# An antibody Fv against a DUF2642 domain-containing protein

The surface we are looking at belongs to a DUF2642 domain-containing protein from Lysinibacillus telephonicus. The antibody covers a patch made mostly of beta strands, where aromatic and aliphatic side chains lie beside polar ones. Everything said here about structures and binding rests on computation, with nothing measured.

Here is the target: MSPYFNETAKNLIGQKITVQTSDKIVQQGILRHVLPQYIVLEIGQVPFFIHTEQIIWLSLDGPNNF

And here is our starting design: VH: QVQLVQSGAEVKKPGSSVKVSCKASGGSISSFGISWVRQAPGQGLEWMGWIIRLIDFTNYAQKFQGRVIITADESSNTAYMELNSLKSEDTAVYYCAKLLPIPLGPESMGIFIPGGIWGQGTMVTVSS VL: DIVLTQTPLSLPVSLGDQASISCRSSQSLLYSNGDSLLHWYLQKPGQSPKLLIYKASDRFSGVPDRFSGSGSGTDFTLKISRVEAEDLGVYFCSQLNSRFPVTFGAGTKLELK

The predicted pose of the binder on its target:
Amino acid sequence: MSPYFNETAKNLIGQKITVQTSDKIVQQGILRHVLPQYIVLEIGQVPFFIHTEQIIWLSLDGPNNF
Amino acid sequence: QVQLVQSGAEVKKPGSSVKVSCKASGGSISSFGISWVRQAPGQGLEWMGWIIRLIDFTNYAQKFQGRVIITADESSNTAYMELNSLKSEDTAVYYCAKLLPIPLGPESMGIFIPGGIWGQGTMVTVSS
Amino acid sequence: DIVLTQTPLSLPVSLGDQASISCRSSQSLLYSNGDSLLHWYLQKPGQSPKLLIYKASDRFSGVPDRFSGSGSGTDFTLKISRVEAEDLGVYFCSQLNSRFPVTFGAGTKLELK
């Protein structure tokens, strides 16, 4: 995983995001922490860790922009 | 090789507070989480809350919200559970347990549960 | 909160018997990836609880293969193929889904007849 991924992801801390992992599962939650090898995503207030090398993409979930 | 050693038994009066300690050895408390679970005499297990210092995360069961404070001190390698406004129904053995990360799916993510390493328990008796 | 109902609450056995303990959840414990987030602990007399099985059927490190877990969603079973003296104690099921709190069943006491 690129070091630029970690720096970019830190800008999203506190925000609702959507993440797809290499197993094709899509998760949605609040990004709480970005660590060297994993992120912490709160799903229903429970912390889940997601290995950054397993992330295909993530996107910011905002309110409907349109 | 992580071990958790808790402070000794306490006898308290109603309305007072207790602070139970849980000292880690064989690993740094900053690298894993600690859960607190209690067991009233002859009863089952009741989860109180947990702390994960690495990610600055603390959560309490709603029943204890406002009465429980769970902290960790990295310099002494010790976690604490403080329970305020004690009542007779708070008489119990209080356990600390190391959190265990378990994988979900083929290794992309995981969740924490109270693990296989527990302290020996601390009896807190609340009596008038 | 998710309620876990264990049956029986007391299970008298002879050494060498097969034992079976049930845990029923008030809500599905199935996670979106197909795992069931149901765990089993044993508390031997005078001891702290110890993890036996996680995710319904995965044995924790060092747990003998006479212990097996099964089930999915809401209905779960722990089996002991041949009960040994060291297996006596109280068995608890436990869960954490995407929502706190962690909850436990009331326990099943495995004891000699």

Antibody residues carry the label VH or VL, and unlabelled residues are the target's. Numbering runs sequentially along each chain, without a standard antibody scheme.

In the starting model, CDR-H3 runs along the target strand bearing Phe48 and Phe49. CDR-H2 covers His33, Val40 and Pro47, while the VL loops reach Gln27 and the stretch from Ile43 to Phe48. Each variant is built on the current lead and compared with it.

1. We begin with proline in place of VH Gly110, in CDR-H3, and the predicted loss is large. The glycine makes a main-chain hydrogen bond to the backbone of Phe49, whereas the variant cannot be placed reliably on the target. Proline lacks an amide hydrogen and restricts the backbone, so it probably disrupts this pairing. We keep glycine.

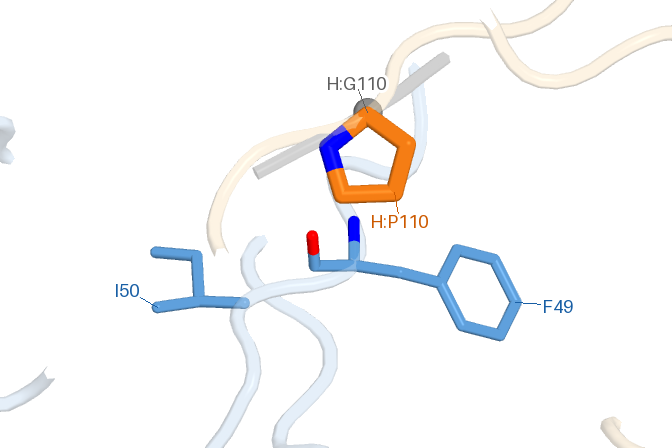
Proline (orange) in place of VH Gly110 (gray), with the target's Phe49 and Ile50 in blue. The close-ups each come from a single predicted structure, whose polar contacts are dashed; some don't hold up in repeat predictions, and the text doesn't count them.

2. With glutamine in place of VH Asp56, in CDR-H2, predicted binding is about the same. Neither residue holds a steady contact with the target, which may be why removing the charge matters little. Elsewhere, VL Tyr31 settles against Gln27 and VL Phe100 gains a backbone hydrogen bond to Gln45, without a net benefit. Aspartate stays.

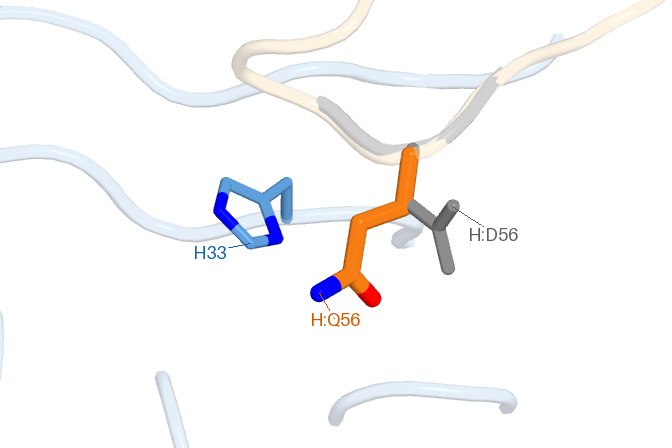
Glutamine in place of VH Asp56, shown with the target's His33.

3. Serine in place of VH Leu104, in CDR-H3, gives a variant predicted to bind more weakly. Leucine lies against the ring of Phe48, and with serine no dependable model of the complex emerges. A small polar group is presumably a poor cover for that aromatic surface, and leucine remains.

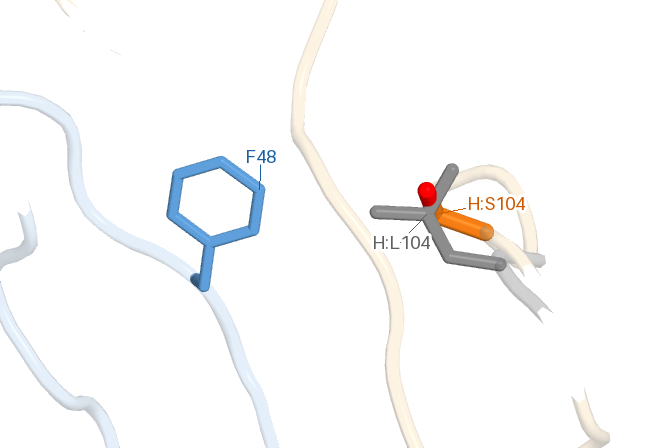
Serine in place of VH Leu104, with the target's Phe48.

4. Next comes lysine in place of VH Ser108, also in CDR-H3, and it brings a predicted loss. Serine nestles against Thr21 and Gln54, hydrogen bonds to Asp23 and pairs its backbone with that of His51. The variant's placement is uncertain, so we can only infer that lysine is too long for this spot, despite the acidic neighbour. We retain serine.

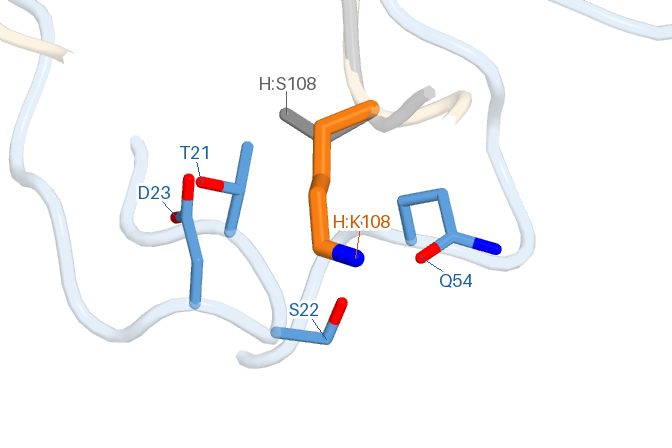
Lysine in place of VH Ser108, with the target's Thr21, Ser22, Asp23 and Gln54.

5. With serine in place of VH Pro106, in the same loop, the design is predicted to bind more tightly. Proline simply rests against Asp23, while serine forms a hydrogen bond to it, and VH Ile55 picks up a contact with Pro47. The benefit could come from the new bond, or from freeing the backbone of the proline ring. This variant becomes the current lead.

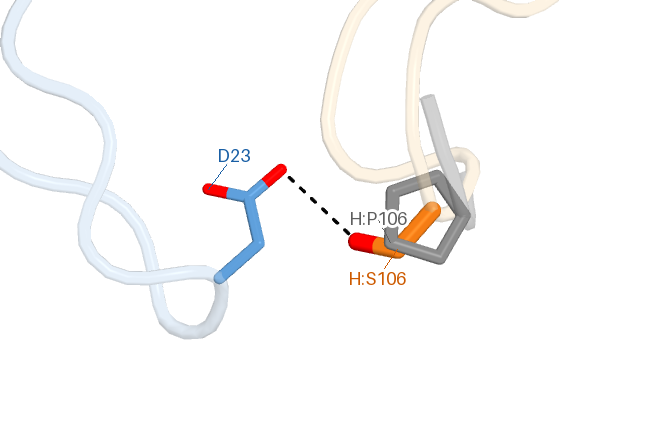
Serine in place of VH Pro106, with the target's Asp23.

6. Over in CDR-L1, serine in place of VL Asn33 yields a predicted gain. Both residues only graze Ile25, but the neighbouring VL Ser32 now hydrogen bonds to Gln27. Farther off, VH Ser106 trades its hydrogen bond to Asp23 for a backbone one plus packing, and VL Ser98 loses a backbone bond with Gln45. The effect seems indirect, perhaps through how CDR-L1 sits. We carry this mutation forward too.

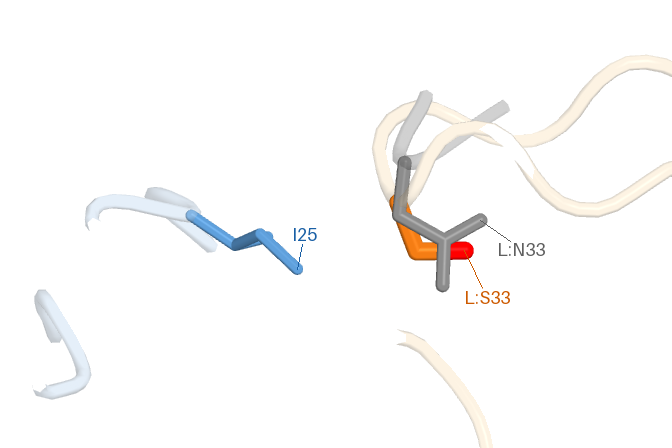
Serine in place of VL Asn33, with the target's Ile25.

7. Now take glycine in place of VL Ser33: this variant is predicted to bind more weakly. Contact with Ile25 remains marginal. VL Ser98 leaves Phe48 while regaining its backbone bond with Gln45, and VH Ser108 adds a hydrogen bond to Thr21. Glycine may make the loop too flexible, though the contacts do not settle the matter. The current lead stands.

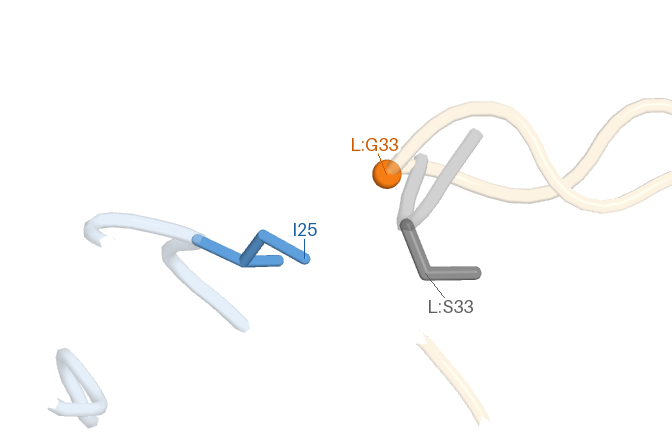
Glycine in place of VL Ser33, with the target's Ile25.

8. Alanine in place of VL Ser33 produces a predicted loss. It too hardly reaches Ile25. VL Tyr31 loses its packing against Gln27, although hydrogen bonds return between VH Ser106 and Asp23 and between VL Ser98 and Gln45. Since serine does better than asparagine, glycine and alanine, the position appears to prefer a side chain that is both small and polar. Serine stays.

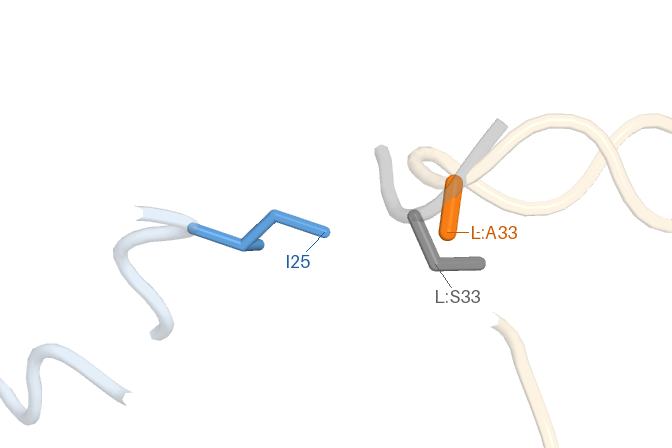
Alanine in place of VL Ser33, with the target's Ile25.

9. Back in CDR-H2, valine in place of VH Phe57 leaves predicted binding essentially unchanged. The phenyl ring leans on Pro47, which the shorter valine only brushes. VH Trp50 gains contact with that same proline and may make up the difference. The current lead keeps phenylalanine.

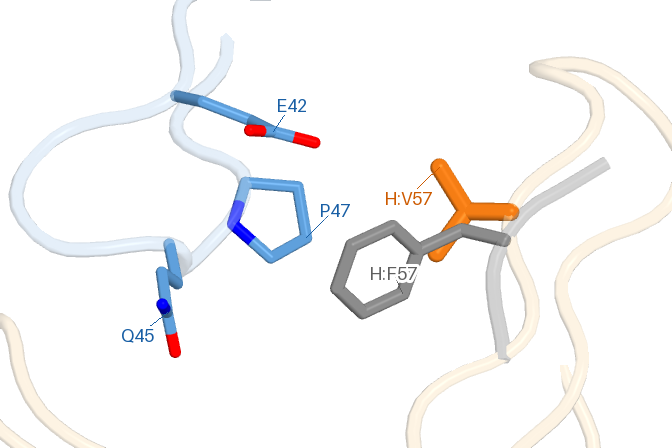
Valine in place of VH Phe57, with the target's Glu42, Gln45 and Pro47.

10. In CDR-L3, phenylalanine in place of VL Ser98 leads to a predicted loss. Like serine, it touches Ile43 and Phe48, and it adds a backbone pairing with Gln45. VH Leu54 also reaches Leu35, VH Ser108 bonds to Thr21, and VL Phe100 makes a backbone bond to Gln45. These added contacts do not explain the result; possibly the ring is too bulky to sit comfortably. We leave this mutation behind.

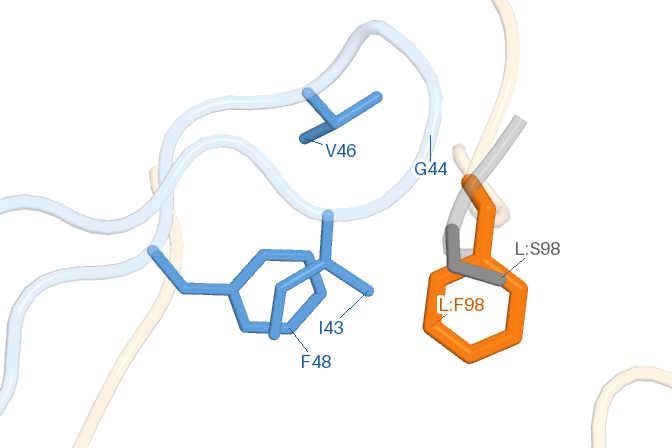
Phenylalanine in place of VL Ser98, with the target's Ile43, Gly44, Val46 and Phe48.

11. With tyrosine in place of VH Ser108, in CDR-H3, the antibody is predicted to bind much more weakly. Tyrosine keeps the contacts with Thr21, Gln54 and the His51 backbone, and spreads onto Ser22 and Asp23. But the hydrogen bond to Asp23 disappears, and VH Ser106 loses its own hold on that residue. Taken with lysine, this suggests a polar niche with room for only a small side chain. Serine remains.

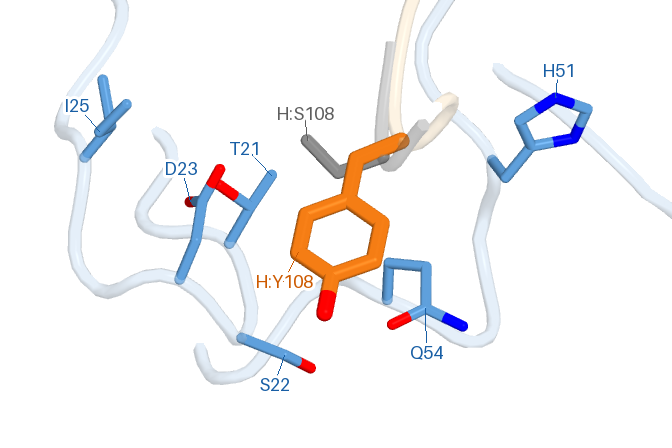
Tyrosine in place of VH Ser108, with the target's Thr21, Ser22, Asp23, Ile25, His51 and Gln54.

12. Tryptophan in place of VL Arg99, in CDR-L3, causes a large predicted loss. Arginine only skims Gly44 and Val46, whereas tryptophan presses against Gly44. Next door, VL Phe100 loses its packing with Gln45 and Val46, and VH Met109 shifts from Phe48 to Ile25. The rigid indole seems to gain its contact by unsettling more useful ones. We keep arginine.

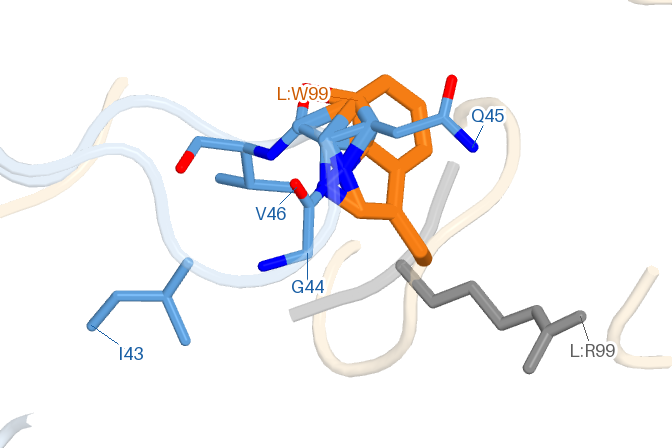
Tryptophan in place of VL Arg99, with the target's Ile43, Gly44, Gln45 and Val46.

13. Returning to CDR-H3, alanine in place of VH Ser106 makes no appreciable difference to predicted binding. Alanine preserves both the packing and the backbone hydrogen bond with Asp23. The hydroxyl therefore looks dispensable, and the earlier gain here probably owes more to removing proline. The current lead continues with serine.

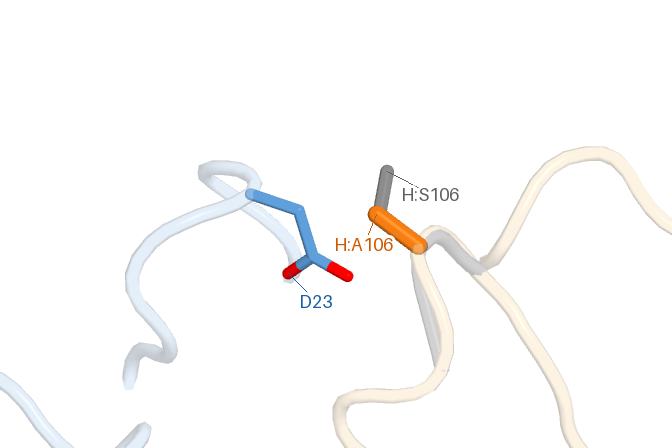
Alanine in place of VH Ser106, with the target's Asp23.

14. For asparagine in place of VH Ile55, in CDR-H2, the predicted loss is large. Isoleucine covers His33, Val40 and Pro47 and makes a backbone hydrogen bond to His33, while asparagine has no lasting contact. VH Arg53 moves onto His33 and Leu35, and VH Trp50 onto Pro47, but VL Tyr31 lets go of Gln27 and VH Ser106 loses its backbone bond to Asp23. A polar amide apparently cannot anchor this largely hydrophobic patch, and the wider interface shifts. Isoleucine stays.

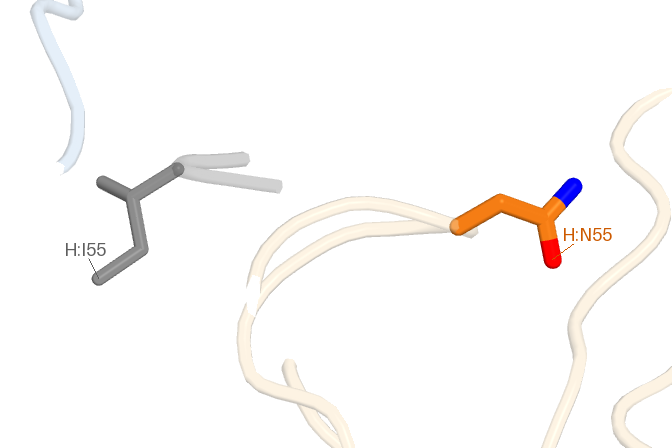
Asparagine in place of VH Ile55, with the previous binder laid onto the new pose and no target residue close enough to draw.

15. Threonine in place of VL Ser98, in CDR-L3, gives a predicted gain. It keeps the contacts with Ile43 and Phe48 and pairs its backbone with Gln45. VL Phe100 gains a backbone bond to Gln45 but leaves Pro47, which VH Trp50 now touches, and VH Leu54 meets Leu35. Phenylalanine at this position makes the same backbone bonds, so they cannot be the whole explanation. More likely, one extra methyl group suits these hydrophobic neighbours where a full ring is too much. This variant becomes the current lead.

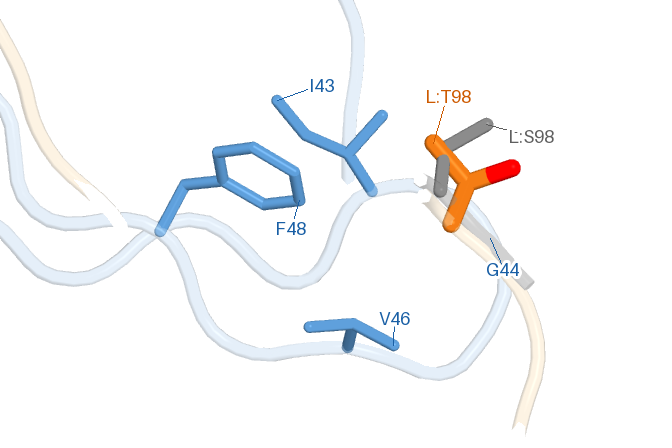
Threonine in place of VL Ser98, with the target's Ile43, Gly44, Val46 and Phe48.

The best design overall thus carries serine in place of VH Pro106, serine in place of VL Asn33 and threonine in place of VL Ser98. It is predicted to bind much more tightly than the starting design, and its interface is modelled with confidence.

Here is its sequence: VH: QVQLVQSGAEVKKPGSSVKVSCKASGGSISSFGISWVRQAPGQGLEWMGWIIRLIDFTNYAQKFQGRVIITADESSNTAYMELNSLKSEDTAVYYCAKLLPIPLGSESMGIFIPGGIWGQGTMVTVSS VL: DIVLTQTPLSLPVSLGDQASISCRSSQSLLYSSGDSLLHWYLQKPGQSPKLLIYKASDRFSGVPDRFSGSGSGTDFTLKISRVEAEDLGVYFCSQLNTRFPVTFGAGTKLELK

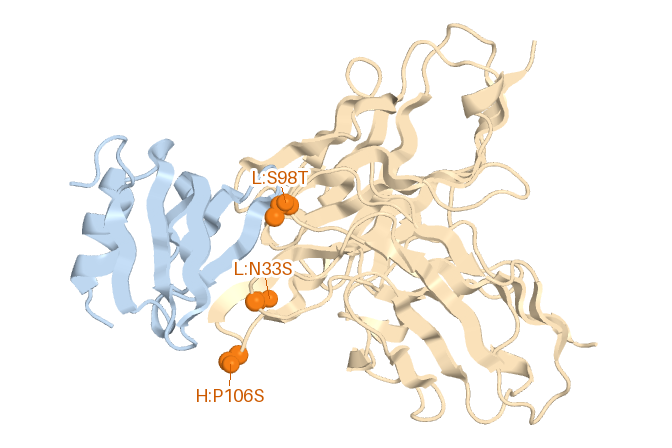
The whole final complex, with the target pale blue, the antibody pale orange and the side chains that differ from the start as orange spheres.

So what does this target want from a binder? The predictions favor a CDR-H3 that pairs with the backbone of Phe49 and His51, using glycine at VH 110 and a small hydrogen-bonding serine at VH 108. Around that pairing they favor hydrophobic cover, notably VH Leu104 on Phe48 and VH Ile55 on His33, Val40 and Pro47. VH Met109, VH Ile111, VH Phe112, VL Tyr31 and VL Phe100 also line the modelled interface, though no variant tests them.

Elsewhere, the predictions prefer modest side chains: serine or alanine at VH 106, serine at VL 33 and threonine at VL 98. They tolerate glutamine at VH 56 and valine at VH 57. They argue against proline at VH 106 or VH 110, polar replacements for the hydrophobic anchors, long or bulky residues at VH 108, and large aromatic rings at VL 98 or VL 99, even when those rings add contacts.